# Substitutions in a minibinder against naphthalene dioxygenase ferredoxin

Target, naphthalene dioxygenase ferredoxin: MSQWIAACAVDDIEQEDVARFDHEGRTFAIYRSPDDAFFATDGVCTHEKVHLADGLVMDHIIECPKHNGRFDYRTGKAQGAPVCVSLTTYTVKVEGDQVWINLD

Starting minibinder: DFEGLVAKLIIRFADGRVFWVVADADGAVKIKVRNFRTGESRYIYLNISDRDAERAIRSEEFALRYFLAVLRELGFNTGVPFEYTYNVVRRD

A model of the two together, with the target as the first chain:
Amino acid sequence: MSQWIAACAVDDIEQEDVARFDHEGRTFAIYRSPDDAFFATDGVCTHEKVHLADGLVMDHIIECPKHNGRFDYRTGKAQGAPVCVSLTTYTVKVEGDQVWINLD
Amino acid sequence: DFEGLVAKLIIRFADGRVFWVVADADGAVKIKVRNFRTGESRYIYLNISDRDAERAIRSEEFALRYFLAVLRELGFNTGVPFEYTYNVVRRD
């Protein structure tokens, strides 16, 4: 069964920004793109033990706060050195003012 | 010429404050500040002249001097030792 979890309100995240979401011992990063779409990845950078919500979103790229590792947050793909391991992504939907994440 | 170009300047102060300055060629500036000792974050949005934005895109030295001055004018202490990185990138 698909499990949709209420993550945050749409207005909790500015356009071109990222927020932390914690659920049952797991942590995630939720992104709002410049064109107002929402995405989600694991919250911890695959290169360093830092949270991606502490980094910078520019366009469709999340930059890790510690060593400037870059990922496309829509796909999780690492964008080159120093990172080479992609992030896991999760399906997101928006219903009204609520952002939902599917952990499956 | 400058279409879609962005000057991205990251200033990491020794006291744990980090400033991400993103300056578009059209003069739109977004600054994210994070204090890693307190966990506090803040965003600052401002506009500069497109002339100054283009100079920041053309010159790393100008960008650093200019945005340190902007931070001082906003009330931040910039007299703390820091390291920085500078990149010019193109928006998608």

Nothing was measured experimentally; all structures and effects on binding were computed predictions.

## Round 1: R90V

R90V was flagged as probably indistinguishable in binding from the starting design, which remained the template (the best design so far). Binder R90, in strand 5, had no consistent contact with the target, and valine only grazed target D59. Neither side chain appeared to contribute much to the interface.

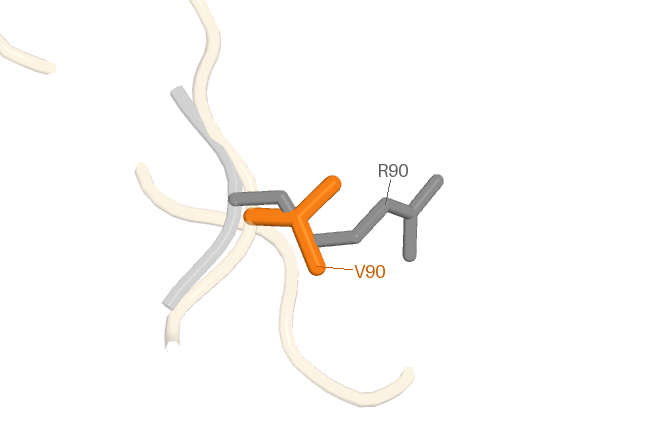
R90V, with the old side chain in gray and the new one in orange; target residues, blue in other close-ups, were too distant to be drawn. Dashes in these pictures mark polar contacts in a single prediction; a bond that most other predictions lack is treated as absent in the text.

## Round 2: K30H

Against the template, K30H was predicted to give a poorer binder, and it was dropped. Binder K30, in strand 3, had donated a hydrogen bond to the backbone of target E16. The variant could not be placed reliably on the target. Histidine is shorter than lysine and mostly uncharged, so it may have lacked the reach or charge for this site.

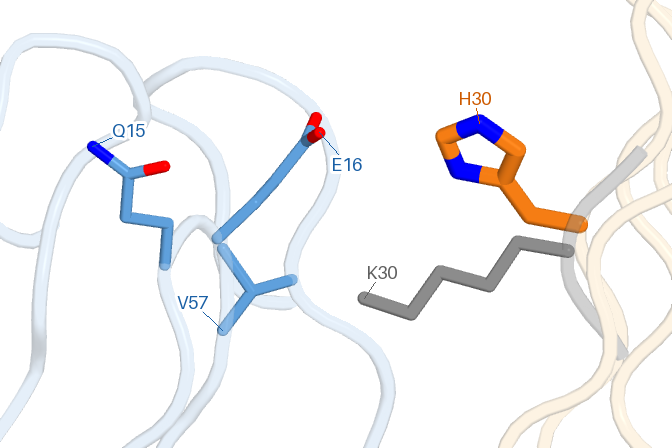
K30H beside target Q15, E16 and V57.

## Round 3: K8E+R91D

K8E+R91D registered as a predicted regression from the template and was not kept. Binder K8, in strand 1, had formed a salt bridge with target E63. Binder R91, in the C-terminal loop, had paired with target E16 and D59 while resting against M58 and D59. The variant's binding mode was uncertain. Both substitutions put negative charge where acidic target residues had been engaged, making repulsion plausible, but their effects could not be separated.

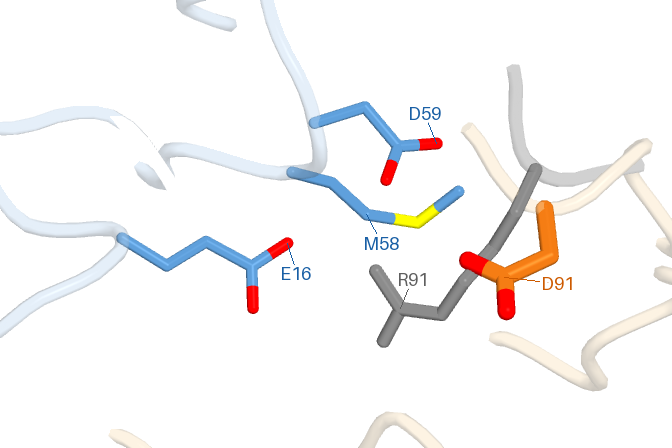
R91D with target E16, M58 and D59, the variant superimposed on the template's pose.

## Round 4: W20M+F36N

W20M+F36N was flagged as probably binding more loosely than the template and was set aside. Binder W20, in strand 2, had lain against target L56 and P65, and binder loop residue F36 against target D54. No dependable arrangement of the complex emerged. Flexible methionine and small, polar asparagine may have failed to replace the broad aromatic surfaces, although either change could have been responsible.

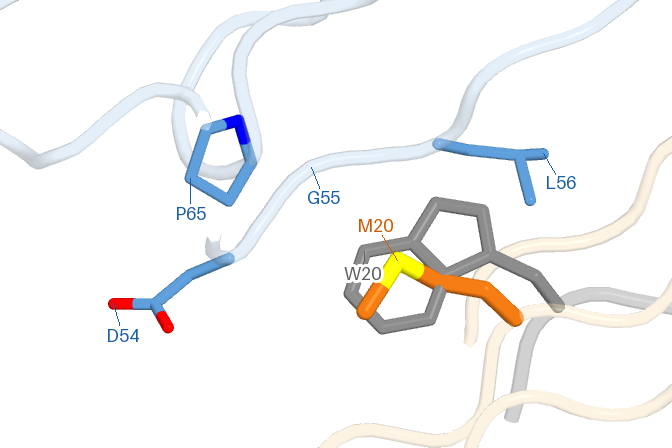
W20M near target D54, G55, L56 and P65.

## Round 5: W20D

Relative to the template, W20D was predicted to weaken binding, and it was rejected. With the variant's position unresolved, no new contacts could be assigned. Aspartate offers little nonpolar surface and is costly to remove from water, so it was probably a poor replacement for the ring that had covered target L56 and P65.

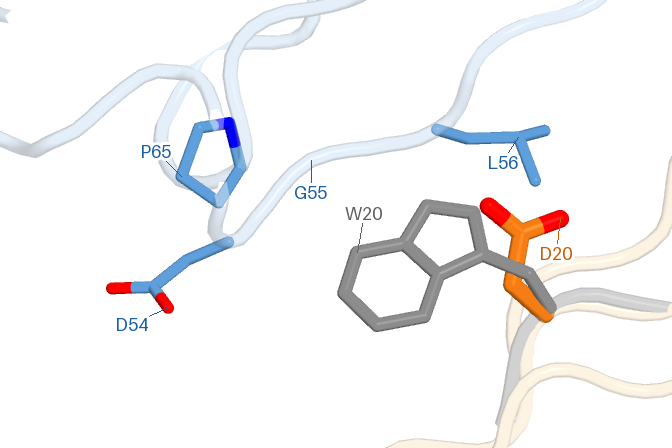
W20D overlaid on the template's pose, with target D54, G55, L56 and P65.

## Round 6: D92L

D92L registered as essentially no change in predicted binding, and the template stood. Binder D92, the C-terminal residue, had pressed against target D59, bringing like charges together, and had hydrogen-bonded to it through its own backbone. Leucine kept only the backbone bond, which requires no particular side chain. Removing the apparent repulsion thus brought no evident benefit.

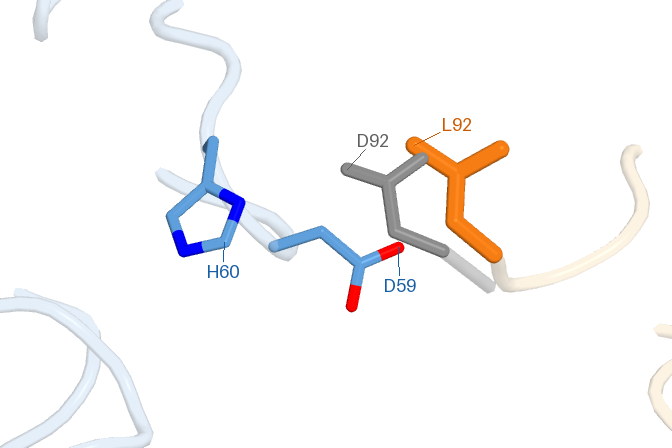
D92L beside target D59 and H60.

## Round 7: K30R+V89W

K30R+V89W was flagged as a probable loss of affinity and was not carried forward. In the template, binder K30 bonded to the backbone of target E16, and binder V89, in strand 5, sat against target M58. The variant had no trustworthy placement. The substitutions preserved positive charge and hydrophobicity, respectively, but both added bulk, so crowding at either site was a possible cause.

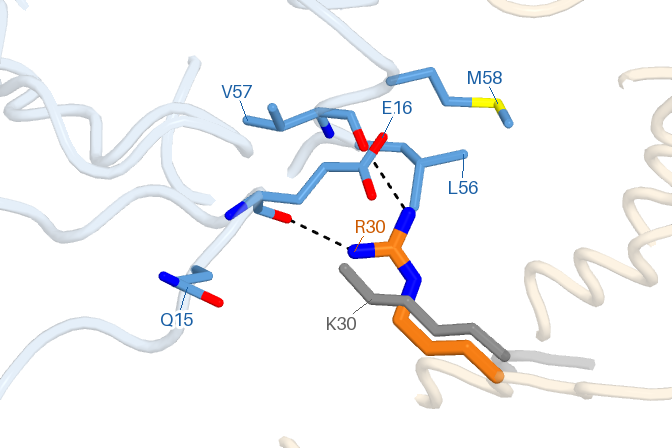
K30R among target Q15, E16, L56, V57 and M58.

## Round 8: Y43T

Against the template, Y43T was predicted to give a better binder, and this variant became the template. Binder Y43, in strand 4, had leaned on target D17 and hydrogen-bonded to it, whereas threonine scarcely reached it. Elsewhere, binder K30 gained a hydrogen bond to the backbone of target V57.

The local loss of contact did not explain the improvement. Threonine favors β-strands, and its smaller size may have let the binder settle more comfortably against the target.

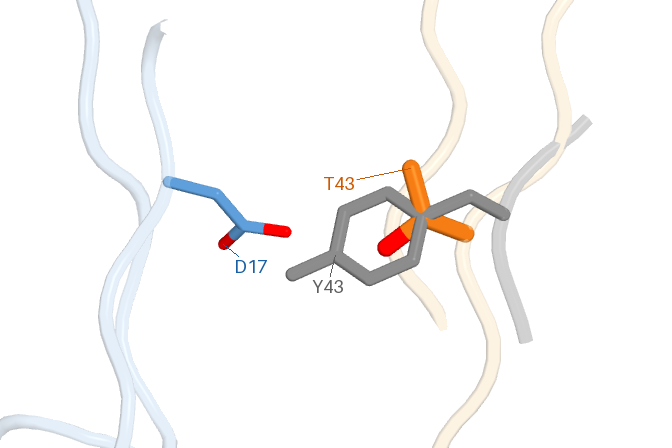
Y43T next to target D17.

## Round 9: T43I+R91D

T43I+R91D registered as a large predicted regression from the new template and was discarded. Binder T43 had only brushed target D17, while binder R91 had made salt bridges with target E16 and D59 and contacted M58. The variant's interface could not be defined with confidence. R91D was the likelier cause, since it reversed a charge facing acidic residues and had also featured in the round 3 decline, but it was never tested alone.

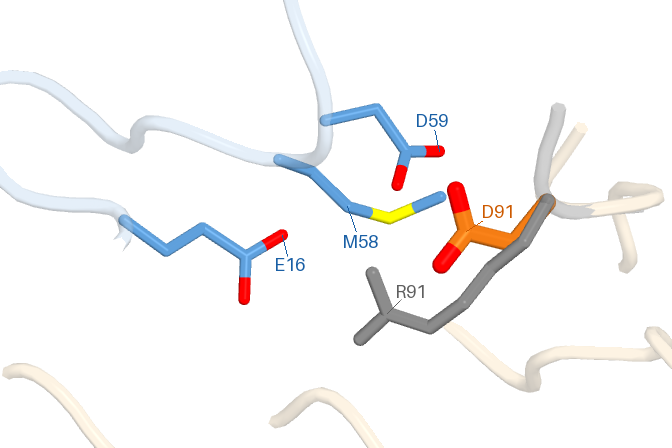
R91D with target E16, M58 and D59, shown in the template's pose.

## Round 10: K8H+D92Y

K8H+D92Y was flagged as probably looser in binding than the template, which was retained. Binder K8 had paired with target E63, and binder D92 had rested against the like-charged target D59. No reliable bound orientation was obtained. A mostly neutral histidine would be expected to weaken the salt bridge, although a penalty from the bulky terminal tyrosine could not be excluded.

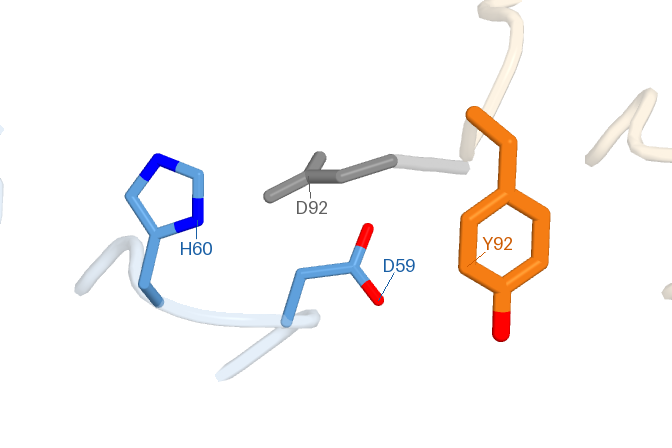
D92Y superimposed on the template's pose, beside target D59 and H60.

## Round 11: W20V

Compared with the template, W20V was predicted to give a far poorer binder and was not adopted. Tryptophan had covered target L56 and P65; where the valine variant would sit was unclear. Because hydrophobic valine and charged aspartate both fared poorly, the position appeared to need the size and flat face of the indole ring as well as its nonpolar character.

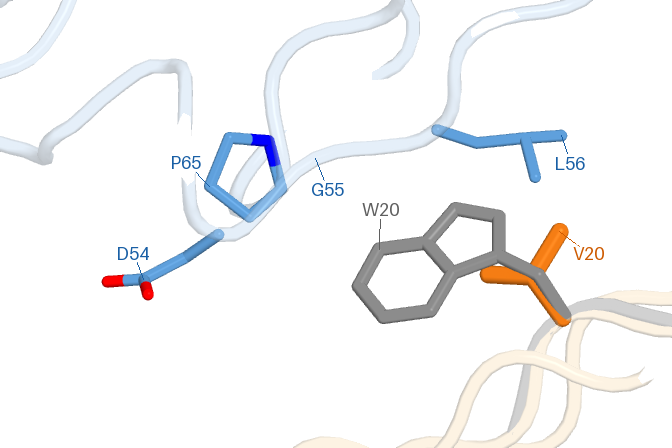
W20V laid over the template's pose, with target D54, G55, L56 and P65.

## Round 12: K30N

K30N registered as a steep fall in predicted binding, leaving the template in place. Binder K30 by now donated hydrogen bonds to the backbones of target E16 and V57. The variant yielded no convincing complex. Asparagine can also donate hydrogen bonds, but, like histidine in round 2, it probably lacked the length and positive charge that suited lysine to these carbonyls.

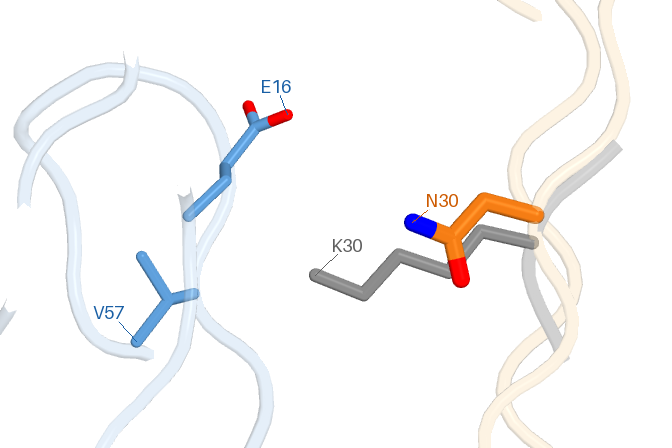
K30N near target E16 and V57.

## Round 13: R34H

R34H was flagged as probably binding far more tightly than the template and was carried forward. Binder R34, in strand 3, had lain against target D54 and formed a salt bridge with it; histidine kept the packing without the bridge. Elsewhere, binder R12 gained a hydrogen bond to the backbone of target K66, binder K30 gained a salt bridge with target E16, and binder K32 lost one with target D17.

The compact ring may have allowed a better fit across the sheet, although these exchanges did not clearly account for so large a gain.

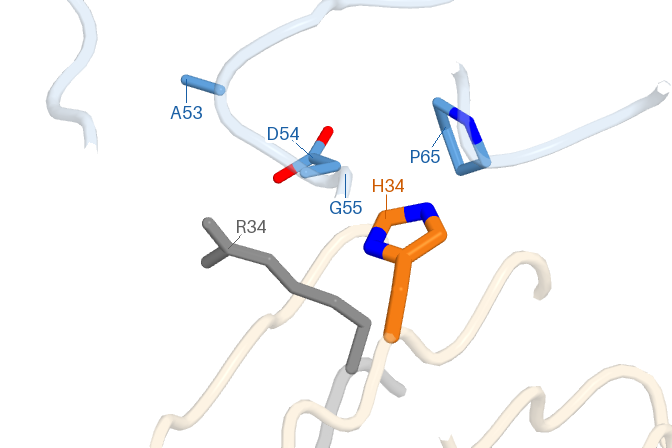
R34H with target A53, D54, G55 and P65.

## Round 14: Y45R+D92Q

Against the template, Y45R+D92Q was predicted to strengthen binding, and both substitutions were kept. Binder Y45, in strand 4, had simply rested on target E14. Arginine preserved that contact and added salt bridges with target E14 and D17 and a hydrogen bond to the Q15 backbone. Binder Q92 retained its backbone bond to target D59 while shedding the packing and like-charge contact. Binder S41 also came to lie against target D54, and binder T43 hydrogen-bonded to target D17.

Placing a cation in this acidic patch seemed the likelier source of the gain, given the neutral result of D92L, but neither substitution was isolated.

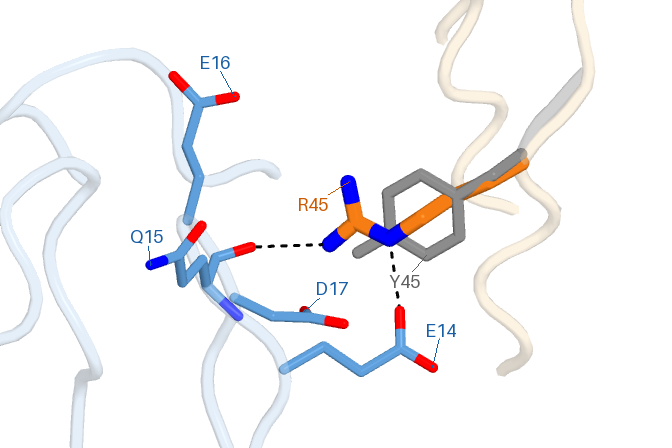
Y45R alongside target E14, Q15, E16 and D17.

## Round 15: R12M+R45N

R12M+R45N registered as a predicted regression and was rejected. Binder R12, in strand 1, had hydrogen-bonded to target N68 and the backbones of P65 and K66; methionine, with no side-chain donor, made no lasting contact. Binder N45 formed a hydrogen bond to target E14 but lost arginine's salt bridges and its bond to target Q15. Binder W20 also lost contact with target G55. Losing either arginine's polar network could have caused the decline.

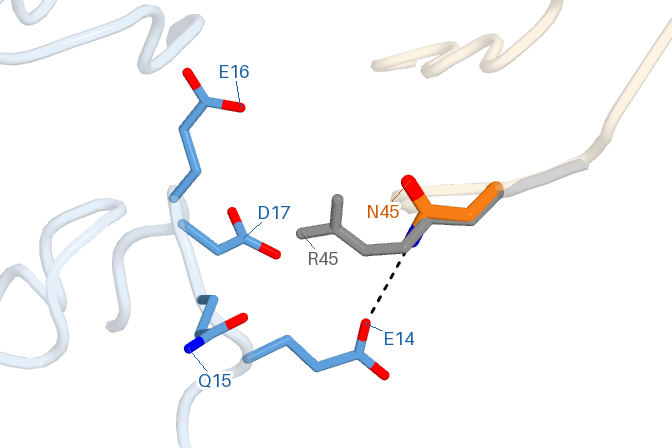
R45N alongside target E14, Q15, E16 and D17.

## Round 16: T43V

T43V was flagged as probably equivalent to the template in binding, so threonine stayed. Valine has a similar shape but no hydroxyl, and the hydrogen bond to target D17 gave way to a marginal contact. Packing of binder S41 against target D54 and of binder R45 against target E14 was also lost. A small, β-branched side chain therefore seemed to matter more here than the hydrogen bond.

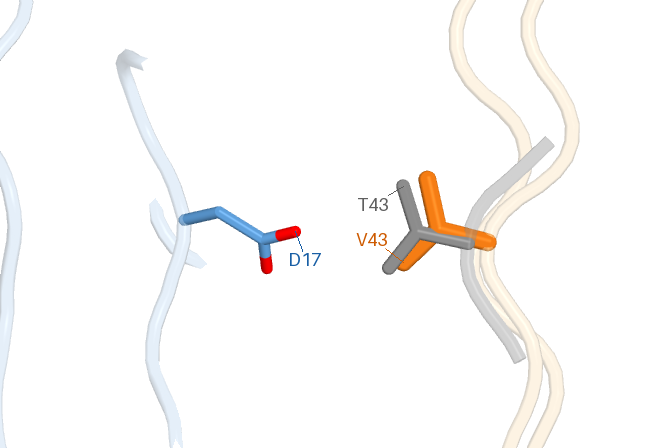
T43V next to target D17.

## Final design: R34H+Y43T+Y45R+D92Q

The best design overall was the round 14 variant. It was predicted to bind far better than the starting design, and its interface was modelled with confidence.

Final sequence: DFEGLVAKLIIRFADGRVFWVVADADGAVKIKVHNFRTGESRTIRLNISDRDAERAIRSEEFALRYFLAVLRELGFNTGVPFEYTYNVVRRQ

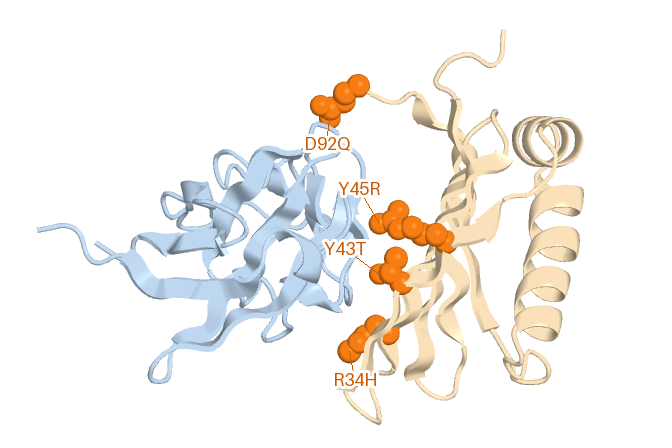
The final complex, with the target in pale blue, the binder in pale orange and the side chains that differ from the start as orange spheres.

The predictions favored a binder sheet with a hydrophobic patch supported by long, positively charged side chains. A large aromatic residue was preferred at binder position 20, where tryptophan covered target G55, L56 and P65 and hydrogen-bonded to E63. Binder V22 met target L56, binder V6 and V89 met target M58, and binder F36 met target P65 and K66, although none of these was varied alone.

Among the binder's cations, lysine at position 30 had the most direct support, reaching target E16 and V57. Paired substitutions also pointed to keeping binder K8 opposite target E63, R12 opposite target P65, K66 and N68, R45 opposite target E14 and D17, and R91 opposite target E16 and D59.

More compact residues were favored at binder position 34, where histidine outperformed arginine despite facing target D54, and at position 43, where threonine improved on tyrosine and valine did about as well as threonine. Binder positions 90 and 92 tolerated the single substitutions tried. The predictions argued against shrinking binder W20, shortening K30, introducing acidic residues at positions 8 and 91 together, or enlarging positions 30 and 89 together.